# Interface mutations in a 70-residue minibinder against a nitroreductase domain-containing protein

The target is a nitroreductase domain-containing protein from an unclassified member of the Chloroflexota.

Target sequence: MDAYKAIVTKRDTRAYTNQPIPDEMLQRILQAGRMAGSSKNTQPVRLVVIRDREWLKEVAECGKFSQPLLGAQVGIAVCCAPDGSDFDAGRAAQNMMVAAWNEGIATCPTSVHDQPCIIEKLGLPRGGEDPVTGRKGWRVVVIIALGYPEPSVPMSMGRERMRIDDYVHWERWVGR

Starting binder: MIIYADDFQDAIYEVWHKYKDEYELAGILVLNANVRYIYLRNYDTKSIKTFQAEKLDDGRVRVELIKESN

The predicted pose of the binder on its target:
């Protein structure tokens, strides 16, 4: 297992086979998410793991671009506390996607466009302002679709990646 | 050119690493359990190099350039 190779070769995949993800592999992926660091070790992230295919399709109705969930074997909703950062959720999500890729399991992050919908469906703590943090309840930052890649469907074709010299600015933001 | 790698992940890495100064990793196709295609796209010309990665009976993955196109 080479972390660098997994990171630089990982591709989002939106089409999956019906091959089940072994419980052992799913547990490894979940541990990767749990071990992600968080600000001041506050651990603001929680995961809702969905293996019921029909339930996953219903959950997908809360998003406009959630089609990968319809064919996924597992969905993982990455939930964040009101005072938690989307960055912390992003760290957990990316850890899980890279760990899955390293085991030959493909993933795709999907957006949630209707928070009231997803909060109700998953039973996240409800209601108005958190009396400690003020303005936000628990939210779903992303739902990760997981499955083994469908044969003869290309992964991540067509999007160009920027040259590293254009991506990196040294010392200050420098144009071209 | 032919490369032998330990698994499909290593095959993808080795192909990308060899050409990374001039080509991006544009995509991967799973043909079946034993075969992947790896697509590299030139940053300037947009030409595509296509590699076949094939899992052998001994467990190694053989990678071979099979096509170049614009």
């Amino acid at each position: 297992m080479d972390a660098y190779k997994a990171i630089v070769t990982k591709r989002d995949t939106r089409a999956y086979t019906n091959q089940p993800i072994p419980d052992e592999m799913l547990q490894r992926i979940l541990q990767a998410g749990r071990m992600a660091g968080s600000s001041k070790n506050t651990q603001p992230v929680r995961l809702v793991v969905i293996r019921d295919r029909e339930w996953l399709k219903e959950v997908a109705e809360c998003g406009k671009f959630s089609q990968p969930l319809l064919g996924a074997q597992v969905g993982i909703a990455v939930c964040c506390a009101p005072d938690g950062s989307d960055f912390d959720a992003g760290r957990a999500a990316q850890n899980m996607m890279v760990a899955a890729w390293n085991e030959g399991i493909a993933t795709c992050p999907t957006s949630v466009h209707d928070q009231p919908c997803i909060i109700e469906k998953l039973g996240l703590p409800r209601g108005g302002e958190d009396p400690v943090t003020g303005r936000k309840g628990w939210r779903v930052v992303v739902i990760i679709a997981l499955g083994y890649p469908e044969p003869s469907v290309p992964m991540s074709m067509g999007r160009e990646r920027m040259r590293i010299d254009d991506y990196v600015h040294w010392e200050r933001w420098v144009g071209r | 050119m032919i490369i032998y790698a330990d698994d499909f992940q290593d095959a993808i890495y080795e192909v990308w690493h060899k050409y990374k100064d001039e080509y991006e990793l544009a995509g991967i196709l799973v043909l079946n359990a034993n075969v992947r295609y790896i697509y590299l796209r030139n940053y300037d010309t947009k030409s595509i190099k296509t590699f076949q990665a094939e899992k052998l009976d001994d467990g190694r993955v053989r990678v071979e350039l099979i096509k170049e196109s614009n």

The structures are modelled, and each effect reported here rests on how a structure prediction model scores the interface; nothing has been measured in the laboratory.

1. Trial 1 introduces A26G, Y39Q and R41E into the starting binder. A26, on the second strand, hydrogen-bonds through its backbone to the target's R11. Y39, on the third strand, packs against target M157, and nearby R41 makes only marginal contact with G158, R159 and E160. The binder carrying these three mutations is predicted to underperform the best design so far, which stays unchanged. The model gives no reliable pose for the variant, so its new contacts cannot be described. One likely factor is charge: R41E places an acid near the target's own acid, E160, where the two should repel.

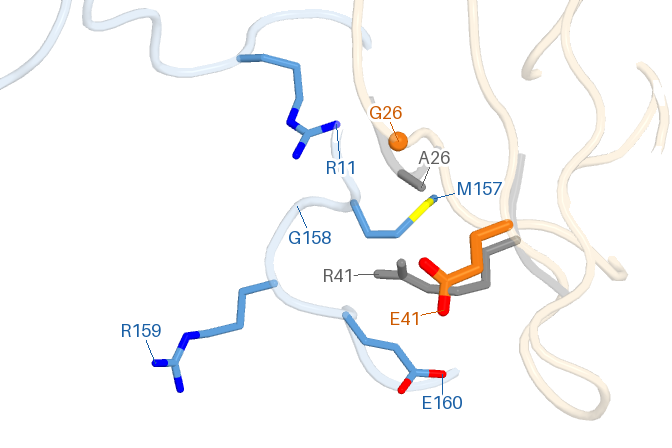
Close-up of R41E and A26G, with the old side chains in gray, the new ones in orange and target residues R11, M157, G158, R159 and E160 in blue. Only one of the repeated predictions is pictured each time, with dashes for its possible hydrogen bonds; the text goes by what most predictions agree on, which may be fewer bonds.

2. Trial 2 combines Q9Y, W16Y and Y43D. Q9 and W16 lie on the first helix: Q9 hydrogen-bonds to the target's T9 and W101 and also packs on W101, while W16 packs on V8. Y43, in a loop, rests against R163. Taken together, Q9Y, W16Y and Y43D appear to compromise predicted binding severely, and none is kept. The new arrangement is not modelled with confidence. W16Y exchanges a large aromatic side chain for a smaller one, which may cover V8 less well, but the trial cannot separate the three contributions.

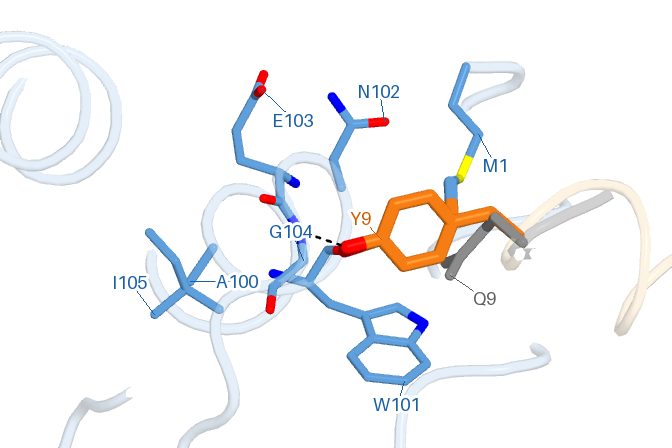
Close-up of Q9Y, with target residues M1, A100, W101, N102, E103, G104 and I105.

3. Trial 3 carries a single mutation, I28A. I28 sits on the second strand, where its side chain packs on the target's R11, W101 and M155 and its backbone pairs with that of M155. The effect of I28A on predicted binding, judged against the best design so far, is roughly neutral, so the mutation is not carried forward. A28 keeps the backbone pairing but loses the side-chain packing, and Q9 loses its hydrogen bond to W101. The retained backbone pairing may help to explain why so small a side chain is tolerated.

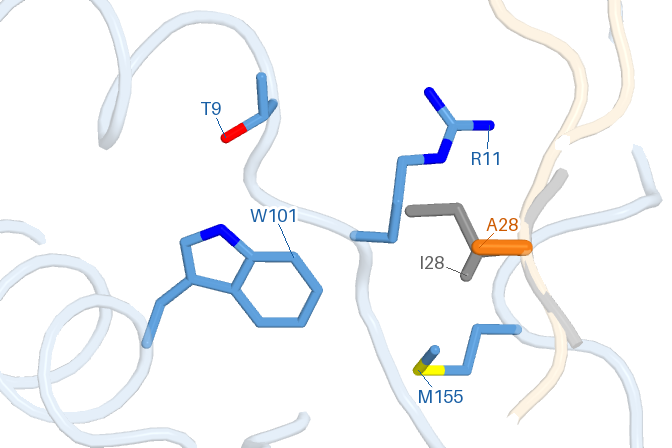
Close-up of I28A, with target residues T9, R11, W101 and M155.

4. Trial 4 brings together D10E, D21N, E24V and L25F. D10, on the first helix, forms a salt bridge with the target's K5, and D21, in a loop, lies at the edge of contact with R163. On the second strand, E24 packs on E160 and R161 and its side chain hydrogen-bonds to the backbone of R161; L25 packs on R11 and hydrogen-bonds to it through its own backbone. With these four mutations in place, the binder is predicted to bind the target worse, and the best design so far stands. The pose is too uncertain for its contacts to be read. Valine's side chain cannot form a hydrogen bond like that of E24, a plausible part of the loss.

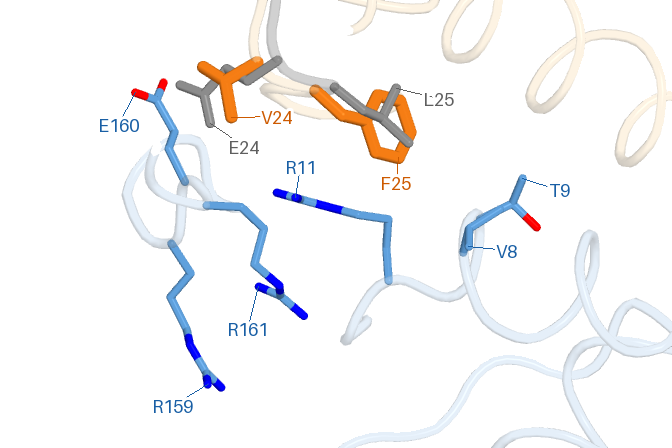
Close-up of E24V and L25F, with target residues V8, T9, R11, R159, E160 and R161.

5. Trial 5 returns to position 28 with I28L alone. In the best design so far, I28 packs on R11, W101 and M155 of the target and pairs with M155 through the backbone. In the I28L mutant, predicted target binding is enhanced, and L28 is carried forward. The leucine makes the same listed contacts as the isoleucine, so the contacts do not explain the gain. The two side chains are equally nonpolar and differ only in shape.

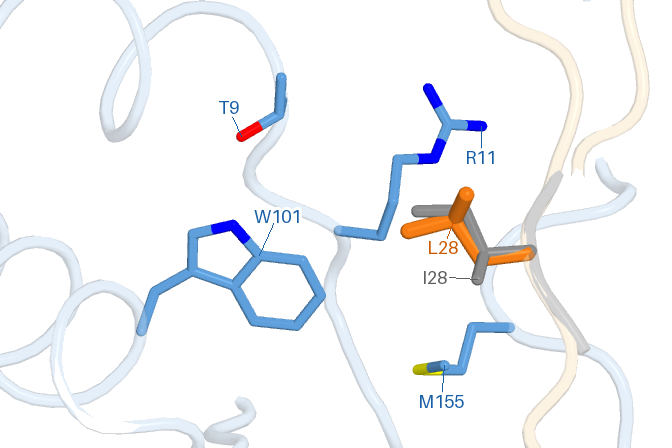
Close-up of I28L, with target residues T9, R11, W101 and M155.

6. Trial 6 adds E24N, A26H, L29M and Y39F, all on the second and third strands. E24 packs on E160 and R161 and its side chain hydrogen-bonds to the backbone of R161. A26 reaches R11 through a backbone hydrogen bond, L29 packs on S152, V153 and P154, and Y39 packs on M157. Built from the best design so far, this variant is predicted to be the stronger binder, and all four mutations are carried forward. N24 keeps the hydrogen bond to R161. H26 keeps the backbone bond to R11, packs on M157, pairs with the backbone of G158 and hydrogen-bonds to E160. M29 retains S152 and P154, and F39 still packs on M157. Some contacts made by D21 and L25 disappear. Replacing E24 with a neutral residue probably eases repulsion with E160, though the gain belongs to the set.

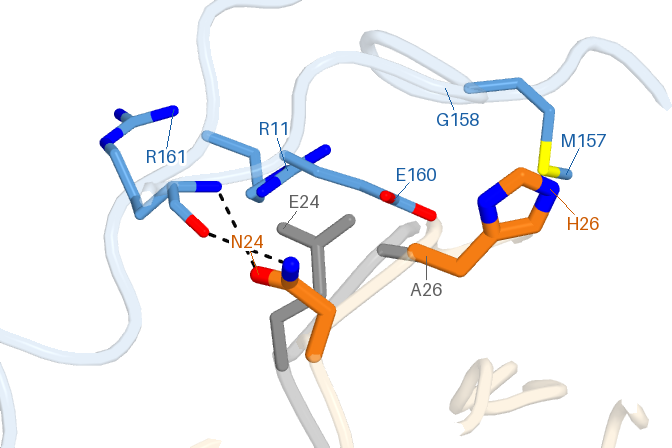
Close-up of A26H and E24N, with target residues R11, M157, G158, E160 and R161.

7. Trial 7 makes Q9L, K18R and V35I. Q9, on the first helix, packs on the target's W101 and hydrogen-bonds to its backbone. K18, on the same helix, and V35, on the third strand, have no lasting contact with the target. The binder with these mutations is predicted to outperform the best design so far and takes its place. L9 now packs on K5, A6, W101 and N102, while R18 and I35 still have no lasting target contact. The wider packing of a nonpolar side chain at position 9 is the likeliest source of the gain, although the trial does not isolate it.

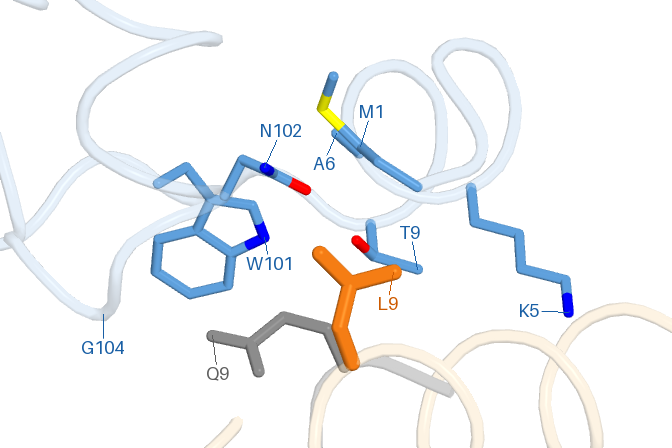
Close-up of Q9L, with target residues M1, K5, A6, T9, W101, N102 and G104.

8. Trial 8 combines F39I, Y43R and D44N. F39, on the third strand, packs on M157 of the target. In the adjoining loop, Y43 packs on R163 and D44 forms a salt bridge with the same arginine. Together, these mutations appear to compromise predicted binding heavily, and the best design so far is retained. I39 and N44 make no lasting contact, and R43 shifts from R163 to E160. N24 also loses its hydrogen bond to R161, and H26 its backbone pairing with G158. Charge offers a reason: the loop gives up the acid that pairs with R163 and gains a positive charge close to it.

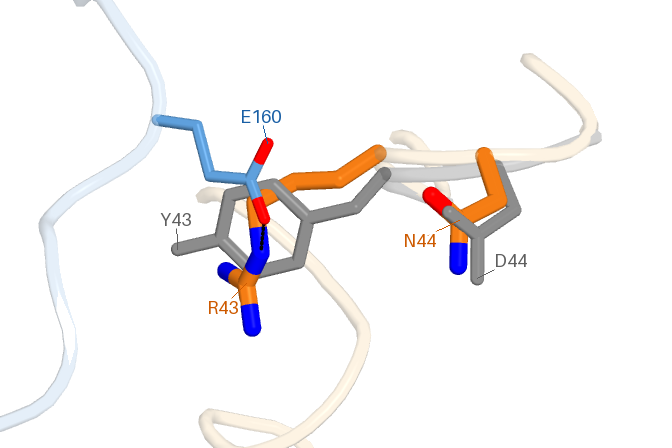
Close-up of Y43R and D44N, with the old binder laid onto the new pose and target residue E160 drawn.

9. Trial 9 carries L9Y, L31Y and R41Y. L9 packs on the target's K5, A6, W101 and N102. L31, on the second strand, only grazes P151 and S152, and R41, on the third, packs on E160 and forms a salt bridge with it. The effect on predicted binding, judged against the best design so far, is a large reduction, and the mutations are dropped. Y9 contacts M1 and W101 instead, Y31 changes little, and Y41 packs on E160 without a salt bridge. N24 and H26 each lose a backbone contact, at R161 and G158 respectively. The missing charge pair at position 41 is one probable cause.

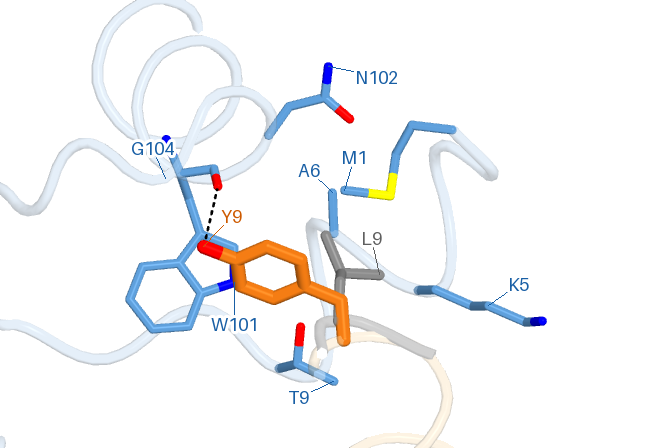
Close-up of L9Y, with target residues M1, K5, A6, T9, W101, N102 and G104.

10. Trial 10 joins L28H, M29F and R41Q. L28 packs on R11, W101 and M155, with backbone pairing to M155. Its neighbor M29 packs on S152, V153 and P154, and R41 holds its salt bridge with E160. With all three mutations in place, the binder is predicted to bind the target far worse, and the best design so far is unchanged. No dependable pose emerges. Histidine is more polar than leucine and probably suits the nonpolar surroundings of W101 and M155 less well; R41Q also removes a charge that pairs with E160.

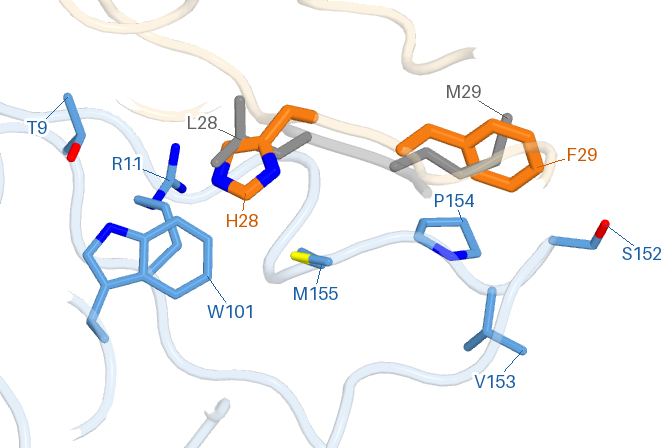
Close-up of L28H and M29F, with target residues T9, R11, W101, S152, V153, P154 and M155.

11. Trial 11 makes L9D, F39H and R41E. L9 packs on K5, A6, W101 and N102 of the target, F39 on M157, and R41 on E160, with which it also forms a salt bridge. In this triple mutant, predicted target binding is greatly diminished, and nothing is carried forward. The model is again unsure of the pose. R41E probably replaces an attraction with a repulsion, since both side chains would then be acidic, but the shares of L9D and F39H remain unknown.

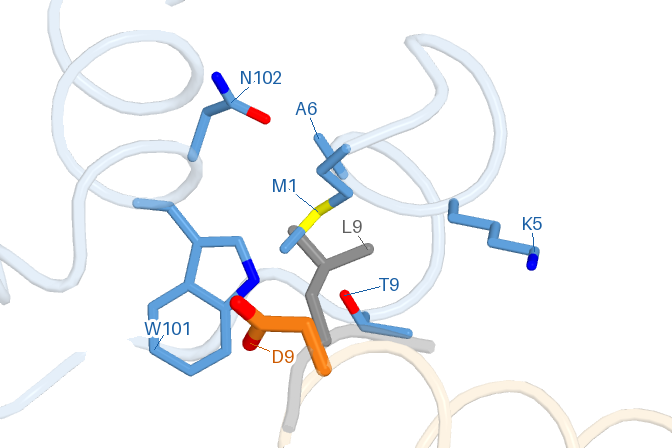
Close-up of L9D, with target residues M1, K5, A6, T9, W101 and N102.

12. Trial 12 changes one residue, N24L. N24, on the second strand, packs on the target's E160 and R161, and its side chain hydrogen-bonds to the backbone of R161. Toward the target, the N24L variant is predicted to be the weaker binder, and N24 stays. L24 only skims R159, E160 and R161, and H26 loses its contacts with E160. Leucine has no polar group with which to replace the asparagine's hydrogen bond, which is the likely reason.

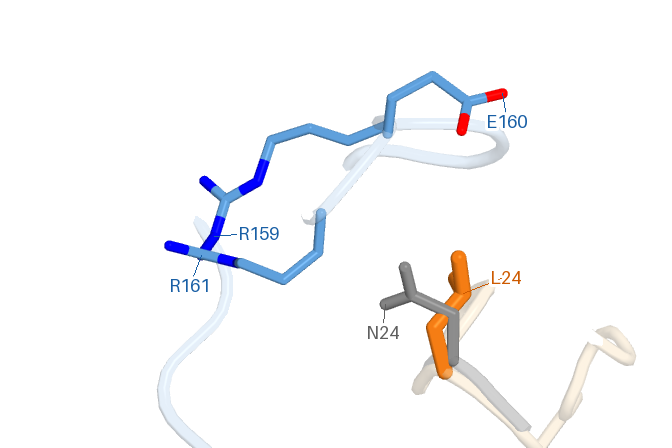
Close-up of N24L, with target residues R159, E160 and R161.

13. Trial 13 introduces V30N, L31Q and Y43L. V30, on the second strand, packs on P149 and P151 and pairs with the backbone of S152; L31 beside it has slight contact with P151 and S152. Y43 packs on R163 from its loop. The binder carrying these mutations is predicted to underperform the best design so far, which is kept. N30 holds the backbone pairing and P149 but loses P151. Q31 gains a hydrogen bond to S152, and L43 still packs on R163. Polar asparagine is probably a poorer partner for the prolines than valine.

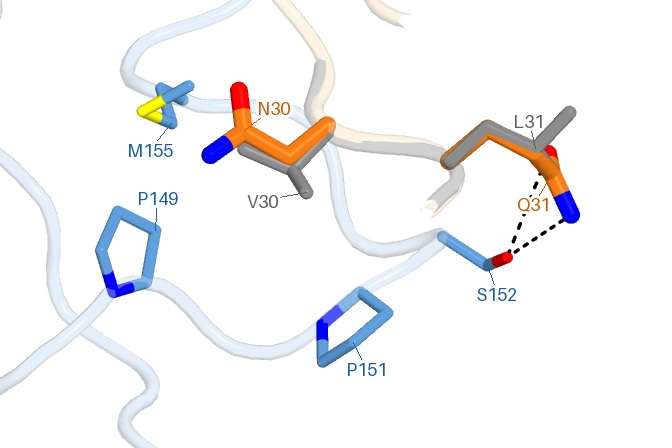
Close-up of V30N and L31Q, with target residues P149, P151, S152 and M155.

14. Trial 14 combines I12M, L25F and N42H. I12, on the first helix, packs on T9 of the target. L25, on the second strand, hydrogen-bonds to R11 through its backbone, and N42, on the third, has no lasting target contact. Together, the mutations appear to boost predicted binding, and all three are carried forward. M12 now reaches W101 as well as T9, and F25 packs on T9 and R11 while keeping its backbone bond. H42 remains without a lasting contact. The larger aromatic side chain at position 25 may contribute through added packing, although L25F also occurs in the weaker set of trial 4.

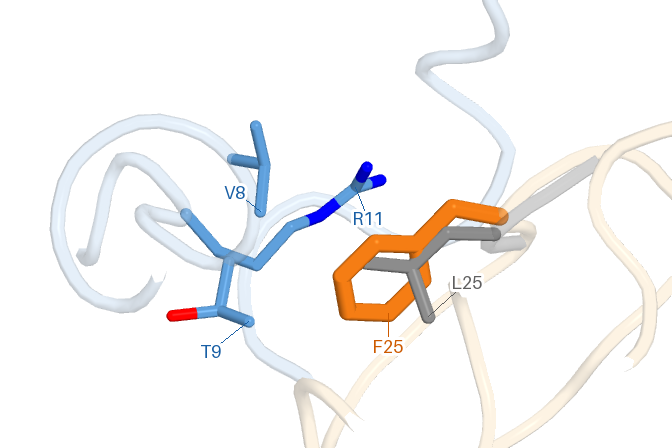
Close-up of L25F, with target residues V8, T9 and R11.

15. Trial 15 places G27L, L28E and M29H side by side on the second strand. G27 lies close to R11, M155 and M157 with little real contact. L28 packs on R11, W101 and M155 and pairs with the backbone of M155, while M29 packs on S152, V153 and P154. The effect on predicted binding, judged against the best design so far, is a large reduction, and the mutations are discarded. L27 packs on M155 and S156, but E28 retains only a faint contact with W101 and H29 only one with V153. A charged glutamate is probably ill suited to the nonpolar surface of W101 and M155.

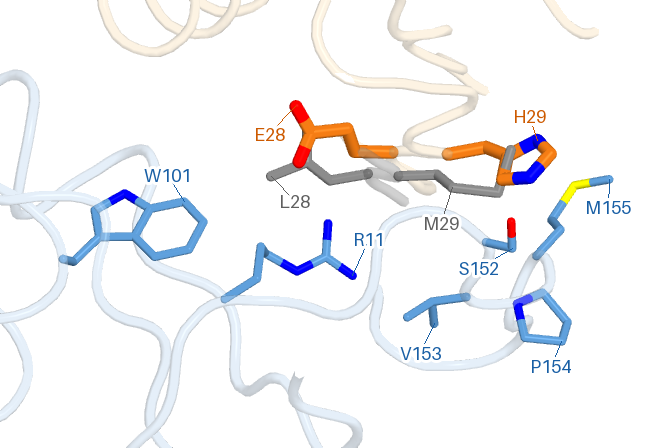
Close-up of L28E and M29H, with target residues R11, W101, S152, V153, P154 and M155.

16. Trial 16 carries R41Y alone. R41, on the third strand, forms a salt bridge with the target's E160. With R41Y in place, the binder is predicted to bind the target far worse, and R41 stays. Y41 still packs on E160, but tyrosine carries no positive charge to pair with the acid, which probably accounts for the loss.

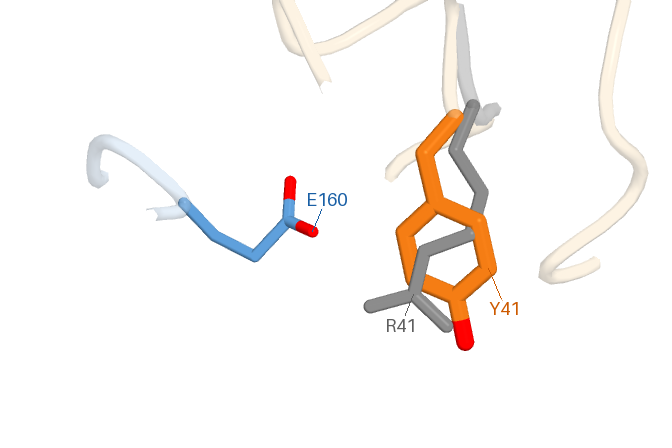
Close-up of R41Y, with target residue E160.

The best design overall is the one reached in trial 14, predicted to bind far better than the starting binder.

Best design: MIIYADDFLDAMYEVWHRYKDEYNFHGLMVLNANIRYIFLRHYDTKSIKTFQAEKLDDGRVRVELIKESN

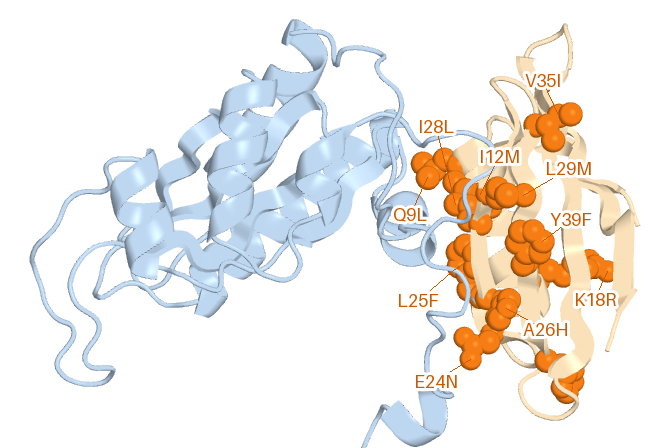
The whole final complex, with the target in pale blue, the binder in pale orange and the side chains that differ from the start as orange spheres.

Taken together, the predictions favor a binder that matches three regions of this target. The clearest requirement lies at E160 and R161. Position 41 needs a positive charge facing E160: R41Y alone costs much of the predicted binding, and every set that replaces R41 also fares worse. Position 24 needs a side chain that can hydrogen-bond to the backbone of R161. Asparagine serves well and leucine, tested alone, does not. Histidine at position 26 adds contacts to M157, G158 and E160, but its benefit is seen only within a set.

The second region, around W101 and M155, favors nonpolar side chains. At position 28, leucine is predicted to be better than isoleucine, alanine is about equal to isoleucine, and the sets with histidine or glutamate do poorly. Leucine at position 9 and methionine at 12 belong to improved sets, whereas sets with tyrosine or aspartate at 9 are weaker. Phenylalanine at 25 appears in both a weaker and a stronger set, so its value may depend on its surroundings.

Along P149 to P154, the predictions lean toward valine at position 30 and methionine at 29, and phenylalanine at 39 appears to suit M157, though these positions are never tested alone. In the loop near R163, keeping Y43 and the acid D44 is the safer choice. What to avoid, above all, is an acid facing E160, a lost charge pair, or a polar or charged side chain against W101 and M155.